Side-chain recognition between a minibinder and a PX domain-containing protein

The target was a PX domain-containing protein from Bilateria, possibly a single domain of it.

Target sequence: MTKTIVDIQVVDAEKRRVPSKHYVYVIVVKWSDNSSMVVYRRYSRFFDLQTQLLDKFPIEAGSVDPTLRLIPFLPGKIFFGRSQVRDVAMKRLSEIDAYCKSVLALPHHISQCDEVLAFFEVEPEDLDPPKEEP

Starting minibinder sequence: MSKEAKDFIAEVESGEKYLFFVKVNKKLSKGEKLTKKEYKVAKELYKKFKKFKPELDDDMKIILNNQFKKIKKVLQ

Here is the predicted structure of the unmutated complex.
Amino acid sequence: MTKTIVDIQVVDAEKRRVPSKHYVYVIVVKWSDNSSMVVYRRYSRFFDLQTQLLDKFPIEAGSVDPTLRLIPFLPGKIFFGRSQVRDVAMKRLSEIDAYCKSVLALPHHISQCDEVLAFFEVEPEDLDPPKEEP
Amino acid sequence: MSKEAKDFIAEVESGEKYLFFVKVNKKLSKGEKLTKKEYKVAKELYKKFKKFKPELDDDMKIILNNQFKKIKKVLQ
């Protein structure tokens, strides 16, 4: 039996410099085997996941009938910088967190599909992330 | 980033345009041609992408480069 995801929490965002300057969301993933892992995912990875889900599940994407849509809308990217108000940044983090929870709440064949499981599976870079400097 | 670039990002992140990209890229991967309406919308979006590309961060460049990879080959 392949392990399944039981909880997802997007708790923060951190700056990265490699391959270029960007931010990653800090995500705590709890698995059915009682493990709890931290993974780091940039926004473009979320966009790719959303694209994969909408492609794989056209009925639940609302492509056939919009009233049958189940797959949540991916919130917009958080823009980190001097012009961002703290309350806006915190709201944006809660939106991506709610997105993850909405994906997990989908029917099992969607919420635990290979693409979702792979997205939240620990990658080598997650085990030794670069340190964020001030 | 200009307001116009922010408006373009909001447009391509919208549910409508998200589904548009999924639909069009799926058709192109199957070797199907775009309809006249699909071609017009894709061409307009690609013009905006090229115009605003210098203002976009790397995540948005990665996203939009991927979304237009097949599309740009059928635009003239």

None of these binders was made or assayed, and all structures and binding effects are predictions.

Round 1 introduced G15E+Y18N+D58E, and predicted binding was greatly improved. In binder helix 2, G15 had only grazed target F73, whereas E15 lay against F73 and R69 and formed a salt bridge with the arginine. Binder Y18 had covered target F47, Q50, T51 and L54; the smaller N18 kept F47 and L54, exchanging a hydrogen bond to the F47 backbone for one to T51. In helix 4, D58E lost a hydrogen bond to target S20. The new polar contacts may explain the gain, but no substitution was tried alone. This variant became the parent sequence.

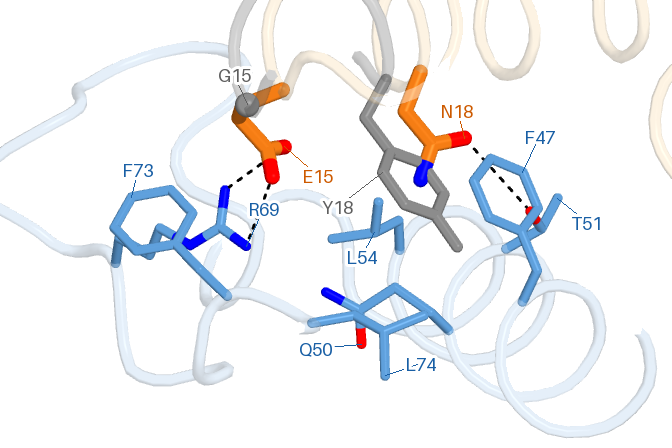
Y18N and G15E near target F47, T51, L54, R69 and F73, with old side chains gray, new ones orange and target residues blue. Each close-up shows one of several predicted models, with close polar atoms joined by dashes; some don't hold up in repeat predictions, and the text doesn't count them.

In round 2, D59Q was predicted to be very harmful. Binder D59, in helix 4, had formed salt bridges with target R42 and K77 and hydrogen bonds with the side chain and backbone of S44. The variant could not be placed reliably on the target. Glutamine is neutral and longer, and probably matched neither the charge nor the spacing of this basic site.

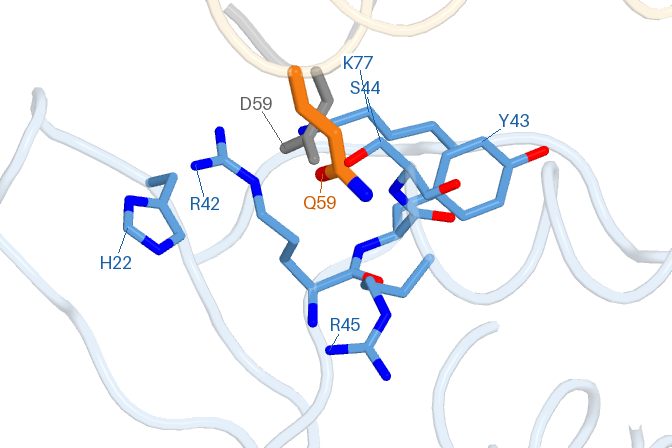
D59Q overlaid on the parent pose, with target R42, S44 and K77.

Round 3 tried N18D+L19K, which was much less likely to bind, by the model. Both helix 2 residues had rested on target L54, and binder N18 had also touched target F47 and hydrogen-bonded to T51. No dependable complex emerged. Burying charge against this largely nonpolar surface was a plausible cost of either substitution.

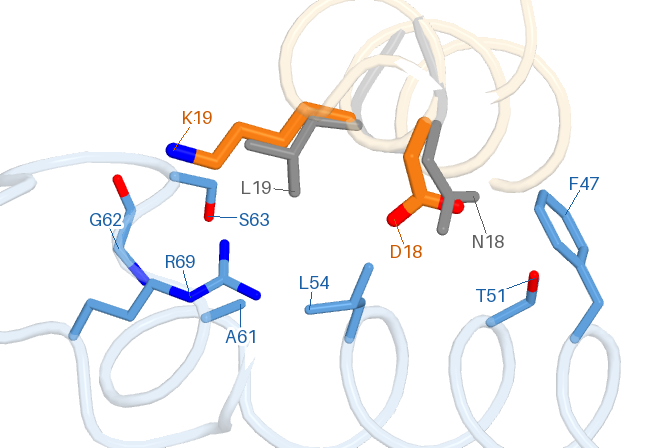
N18D and L19K overlaid on the parent pose, with target F47, T51 and L54.

The round 4 variant, N18E+D59F+Q67Y, was predicted to bind far worse. Its placement was uncertain, but phenylalanine could not supply the salt bridges of binder D59 to target R42 and K77. Given round 2, that loss may have sufficed. Any added cost from replacing binder N18, or Q67 at the fringe of the interface, could not be separated out.

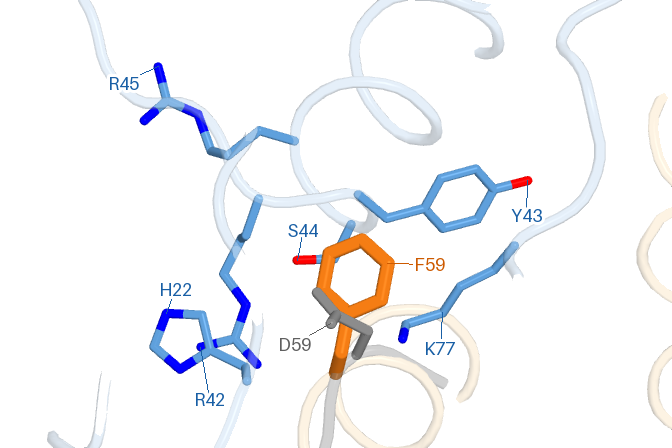
D59F overlaid on the parent pose, with target R42, S44 and K77.

With V22W in round 5, predicted binding was sharply reduced. Binder V22, in helix 2, had sat against target L54 and D55. The tryptophan variant had no convincing bound arrangement, which suggested that a space suited to valine could not take a large indole ring.

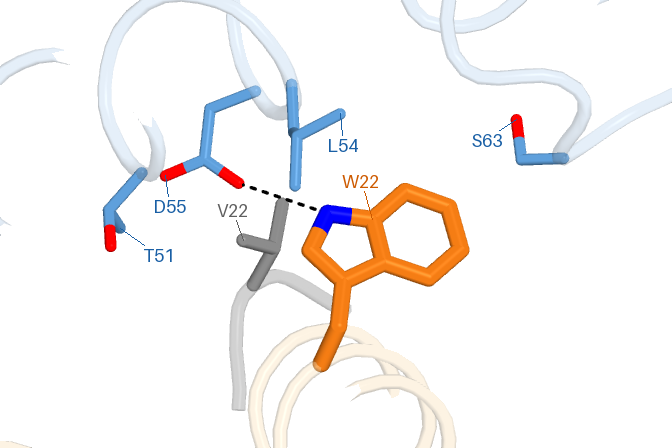
V22W beside target T51, L54 and D55.

Round 6 combined E13F+N18Q+I62D and was predicted to bind worse. In binder helix 1, E13 had touched target G76 and hydrogen-bonded to the K77 backbone, while F13 lay on target F47 instead. Binder Q18 only skimmed target Q50 and L54, without the hydrogen bond to T51, and I62D in helix 4 gave up close contact with target S44. Loosening at binder positions 18 and 62 may have outweighed any benefit of the new aromatic contact.

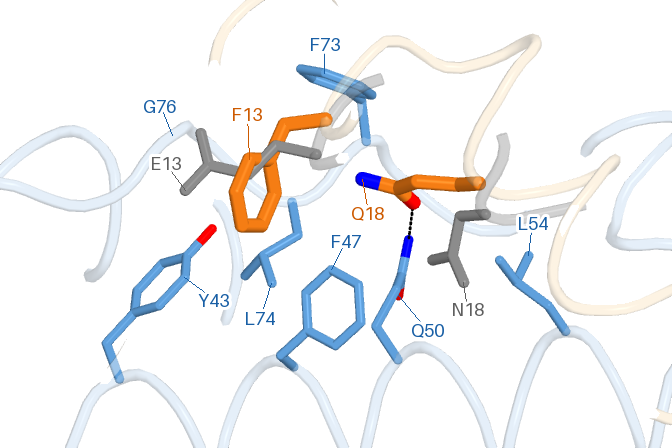
N18Q and E13F near target F47, Q50, L54 and G76.

I63R, in round 7, made the design far less likely to bind, by the model. From helix 4, binder I63 had nestled against target Y43, S44 and F47. The variant's position was unresolved, but a long, charged arginine was probably a poor replacement for a compact hydrocarbon beside these aromatic rings.

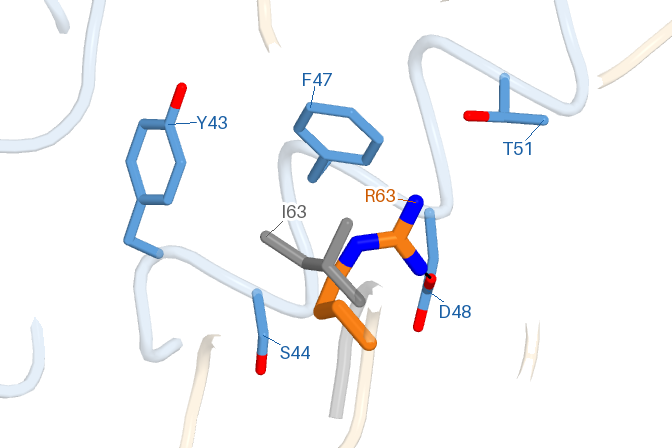
I63R beside target Y43, S44 and F47.

Round 8 tested Q67H, and predicted binding was essentially unchanged. Glutamine and histidine at this helix 4 position both made only glancing contact with target F47 and T51, so there was apparently little to gain or lose. The round 1 design remained the parent sequence.

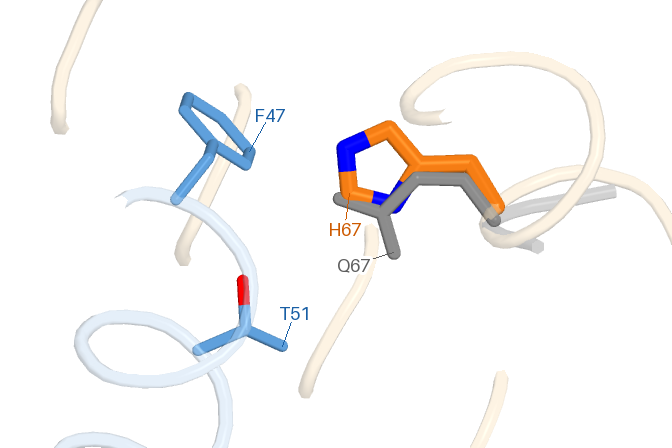
Q67H beside target F47 and T51.

In round 9, E13L+K61I was predicted to be helpful. Binder L13 gave up the glutamate's hydrogen bond to the target K77 backbone and settled against Y43 and F47, natural partners for an aliphatic side chain. Binder position 61, in helix 4, had no lasting target contact before or after. Elsewhere, binder E58 gained a salt bridge to target R42 and binder M60 met target K77, while binder E15 lost its packing against target R69. Leucine offered the more direct explanation, although an indirect contribution from K61I remained possible. Both entered the parent sequence.

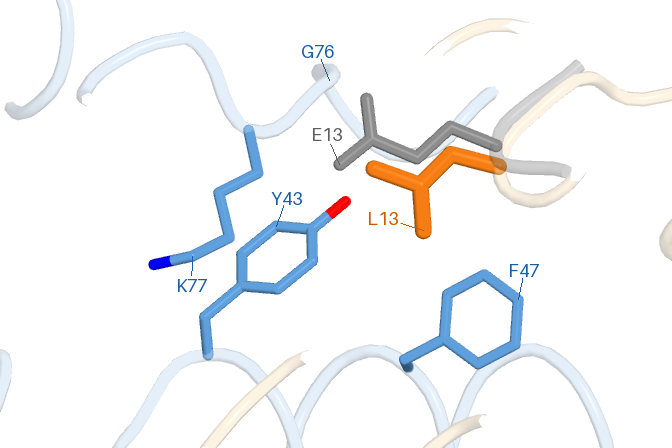
E13L among target Y43, F47, G76 and K77.

Round 10 brought L19E, which greatly reduced predicted binding. Binder L19 had made a leucine-to-leucine contact with target L54, and the variant yielded no trustworthy pose. Together with the lysine in round 3, this suggested that the position needed a nonpolar side chain and disfavored charge of either sign.

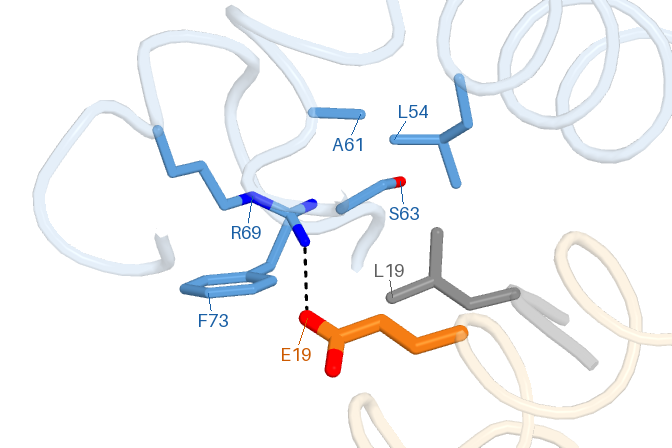
L19E near target L54, A61 and F73.

The pair D57T+I63E, in round 11, was predicted to be strongly harmful. Binder D57, in a loop, had formed a salt bridge to target K77 that threonine could not retain. I63E put a charge where isoleucine had met target Y43 and F47. Either change could have been responsible, and the variant's own contacts could not be established.

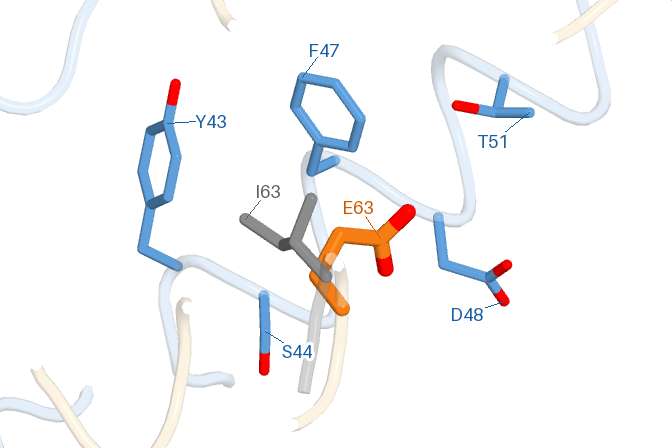
I63E overlaid on the parent pose, with target Y43, S44 and F47.

Round 12 made L13Y+M60F+I63Q, a design much less likely to bind, by the model. Binder L13 and I63 had shared target Y43 and F47, and binder M60 had leaned on target K77. No clear binding mode was found. The added rings may have caused crowding, or the polar glutamine may have suited position 63 as poorly as the charged residues seemed to.

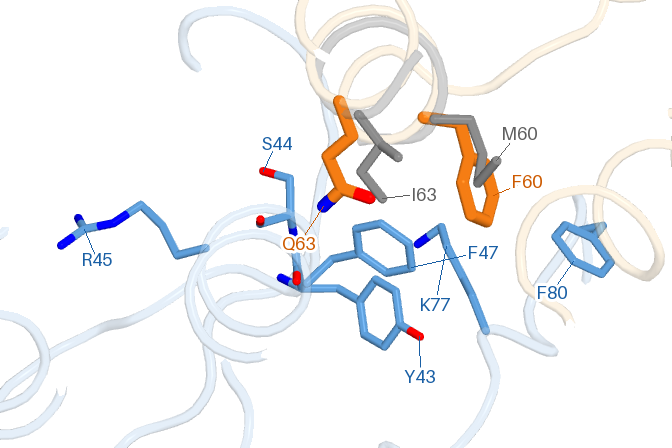
I63Q and M60F overlaid on the parent pose, with target Y43, F47 and K77.

After L13A+E58Y in round 13, predicted binding was severely reduced. Alanine lacked the reach of binder L13 toward target Y43 and F47. Tyrosine removed the carboxylate of binder E58, which in this parent sequence paired with target R42 and hydrogen-bonded to S20. Both losses were plausible causes, although the variant's orientation on the target remained uncertain.

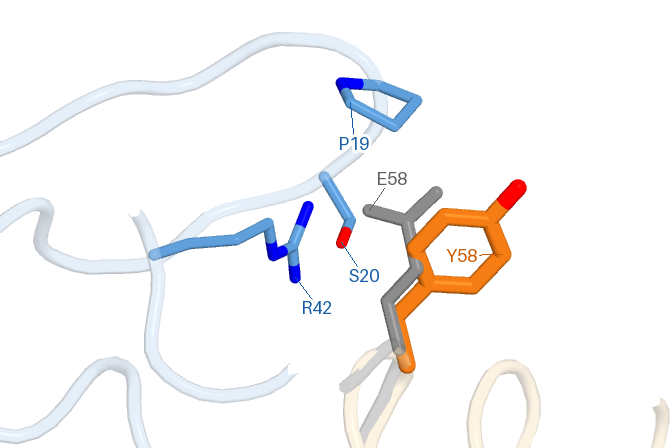
E58Y beside target P19, S20 and R42.

Round 14 introduced E15Y, and the design was predicted to bind better. Binder E15 had offered a salt bridge to target R69 and contact with F73. Tyrosine spread across target L54, A61, R69 and F73 and hydrogen-bonded to the A61 backbone, while binder N18 gained packing against target T51. The broad ring contact apparently outweighed the lost charge pair, and Y15 joined the parent sequence.

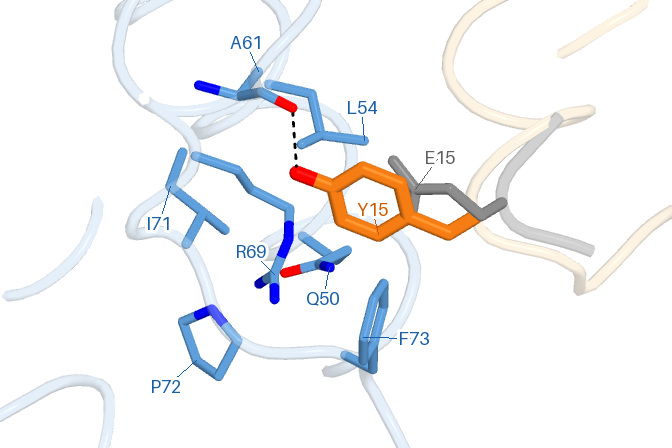
E15Y among target L54, A61, R69 and F73.

In round 15, Y15F was predicted to be harmless, with no clear gain. Phenylalanine kept the contacts with target L54, A61, R69 and F73 but lacked the hydrogen bond to A61. Since only the hydroxyl was removed, the ring probably accounted for the benefit in round 14. The parent sequence kept Y15.

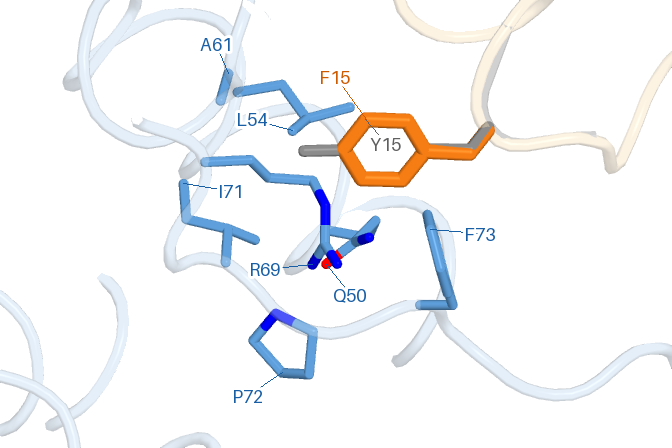
Y15F among target L54, A61, R69 and F73.

The round 16 variant, D59S, was predicted to bind far worse. Serine can form hydrogen bonds, but it could not replace the salt bridges of binder D59 to target R42 and K77, and no well-defined complex resulted. Glutamine, phenylalanine and serine differ widely in size yet all lack negative charge, pointing to the carboxylate as the likely requirement.

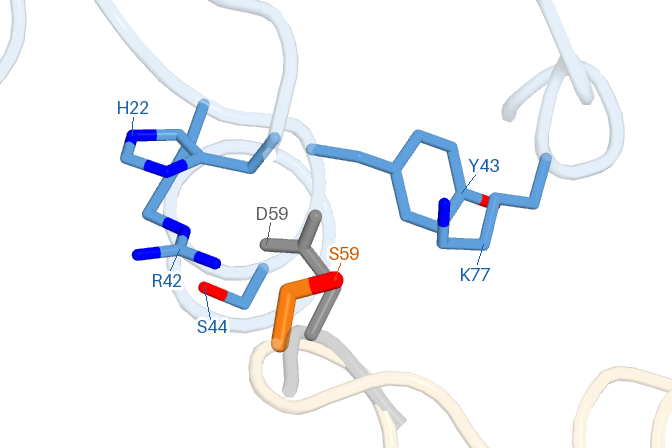
D59S overlaid on the parent pose, with target R42, S44 and K77.

The best design overall came from round 14. It differed from the start by E13L+G15Y+Y18N+D58E+K61I and was predicted to bind far better, with a confidently modelled interface.

Final sequence: MSKEAKDFIAEVLSYEKNLFFVKVNKKLSKGEKLTKKEYKVAKELYKKFKKFKPELDEDMIIILNNQFKKIKKVLQ

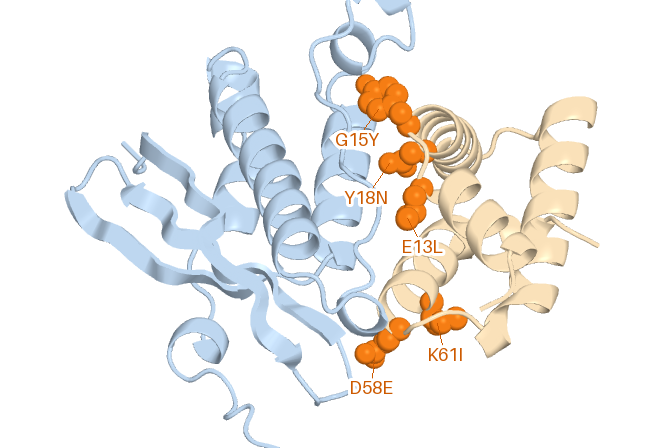
The whole final complex, with the target pale blue, the binder pale orange and side chains that differ from the start as orange spheres.

The predictions favored a binder that brought acidic side chains to the target's basic site and mostly nonpolar ones to its hydrophobic surface. At the basic site, binder D59 bridged target R42 and K77 while hydrogen-bonding to S44, flanked by binder D57 and E58. Target Y43 and F47 were best served by medium-sized aliphatic residues, binder L13 and I63. Around target L54, the preferred binder residues were an aromatic ring at 15, leucine at 19 and a compact valine at 22, with a neutral asparagine at 18 hydrogen-bonding to target T51. Binder I9 against target F79 and binder K26 paired with target D55 also belonged to the interface, but were never varied.

The clearest things to avoid, by the model, were loss of the negative charge at binder position 59, added charge at 19 or 63, and a bulky ring at 22. Preferences at binder positions 13, 18, 57, 58, 60, 61 and 62 were less certain because they rested on combined substitutions, while peripheral position 67 accepted glutamine and histidine about equally.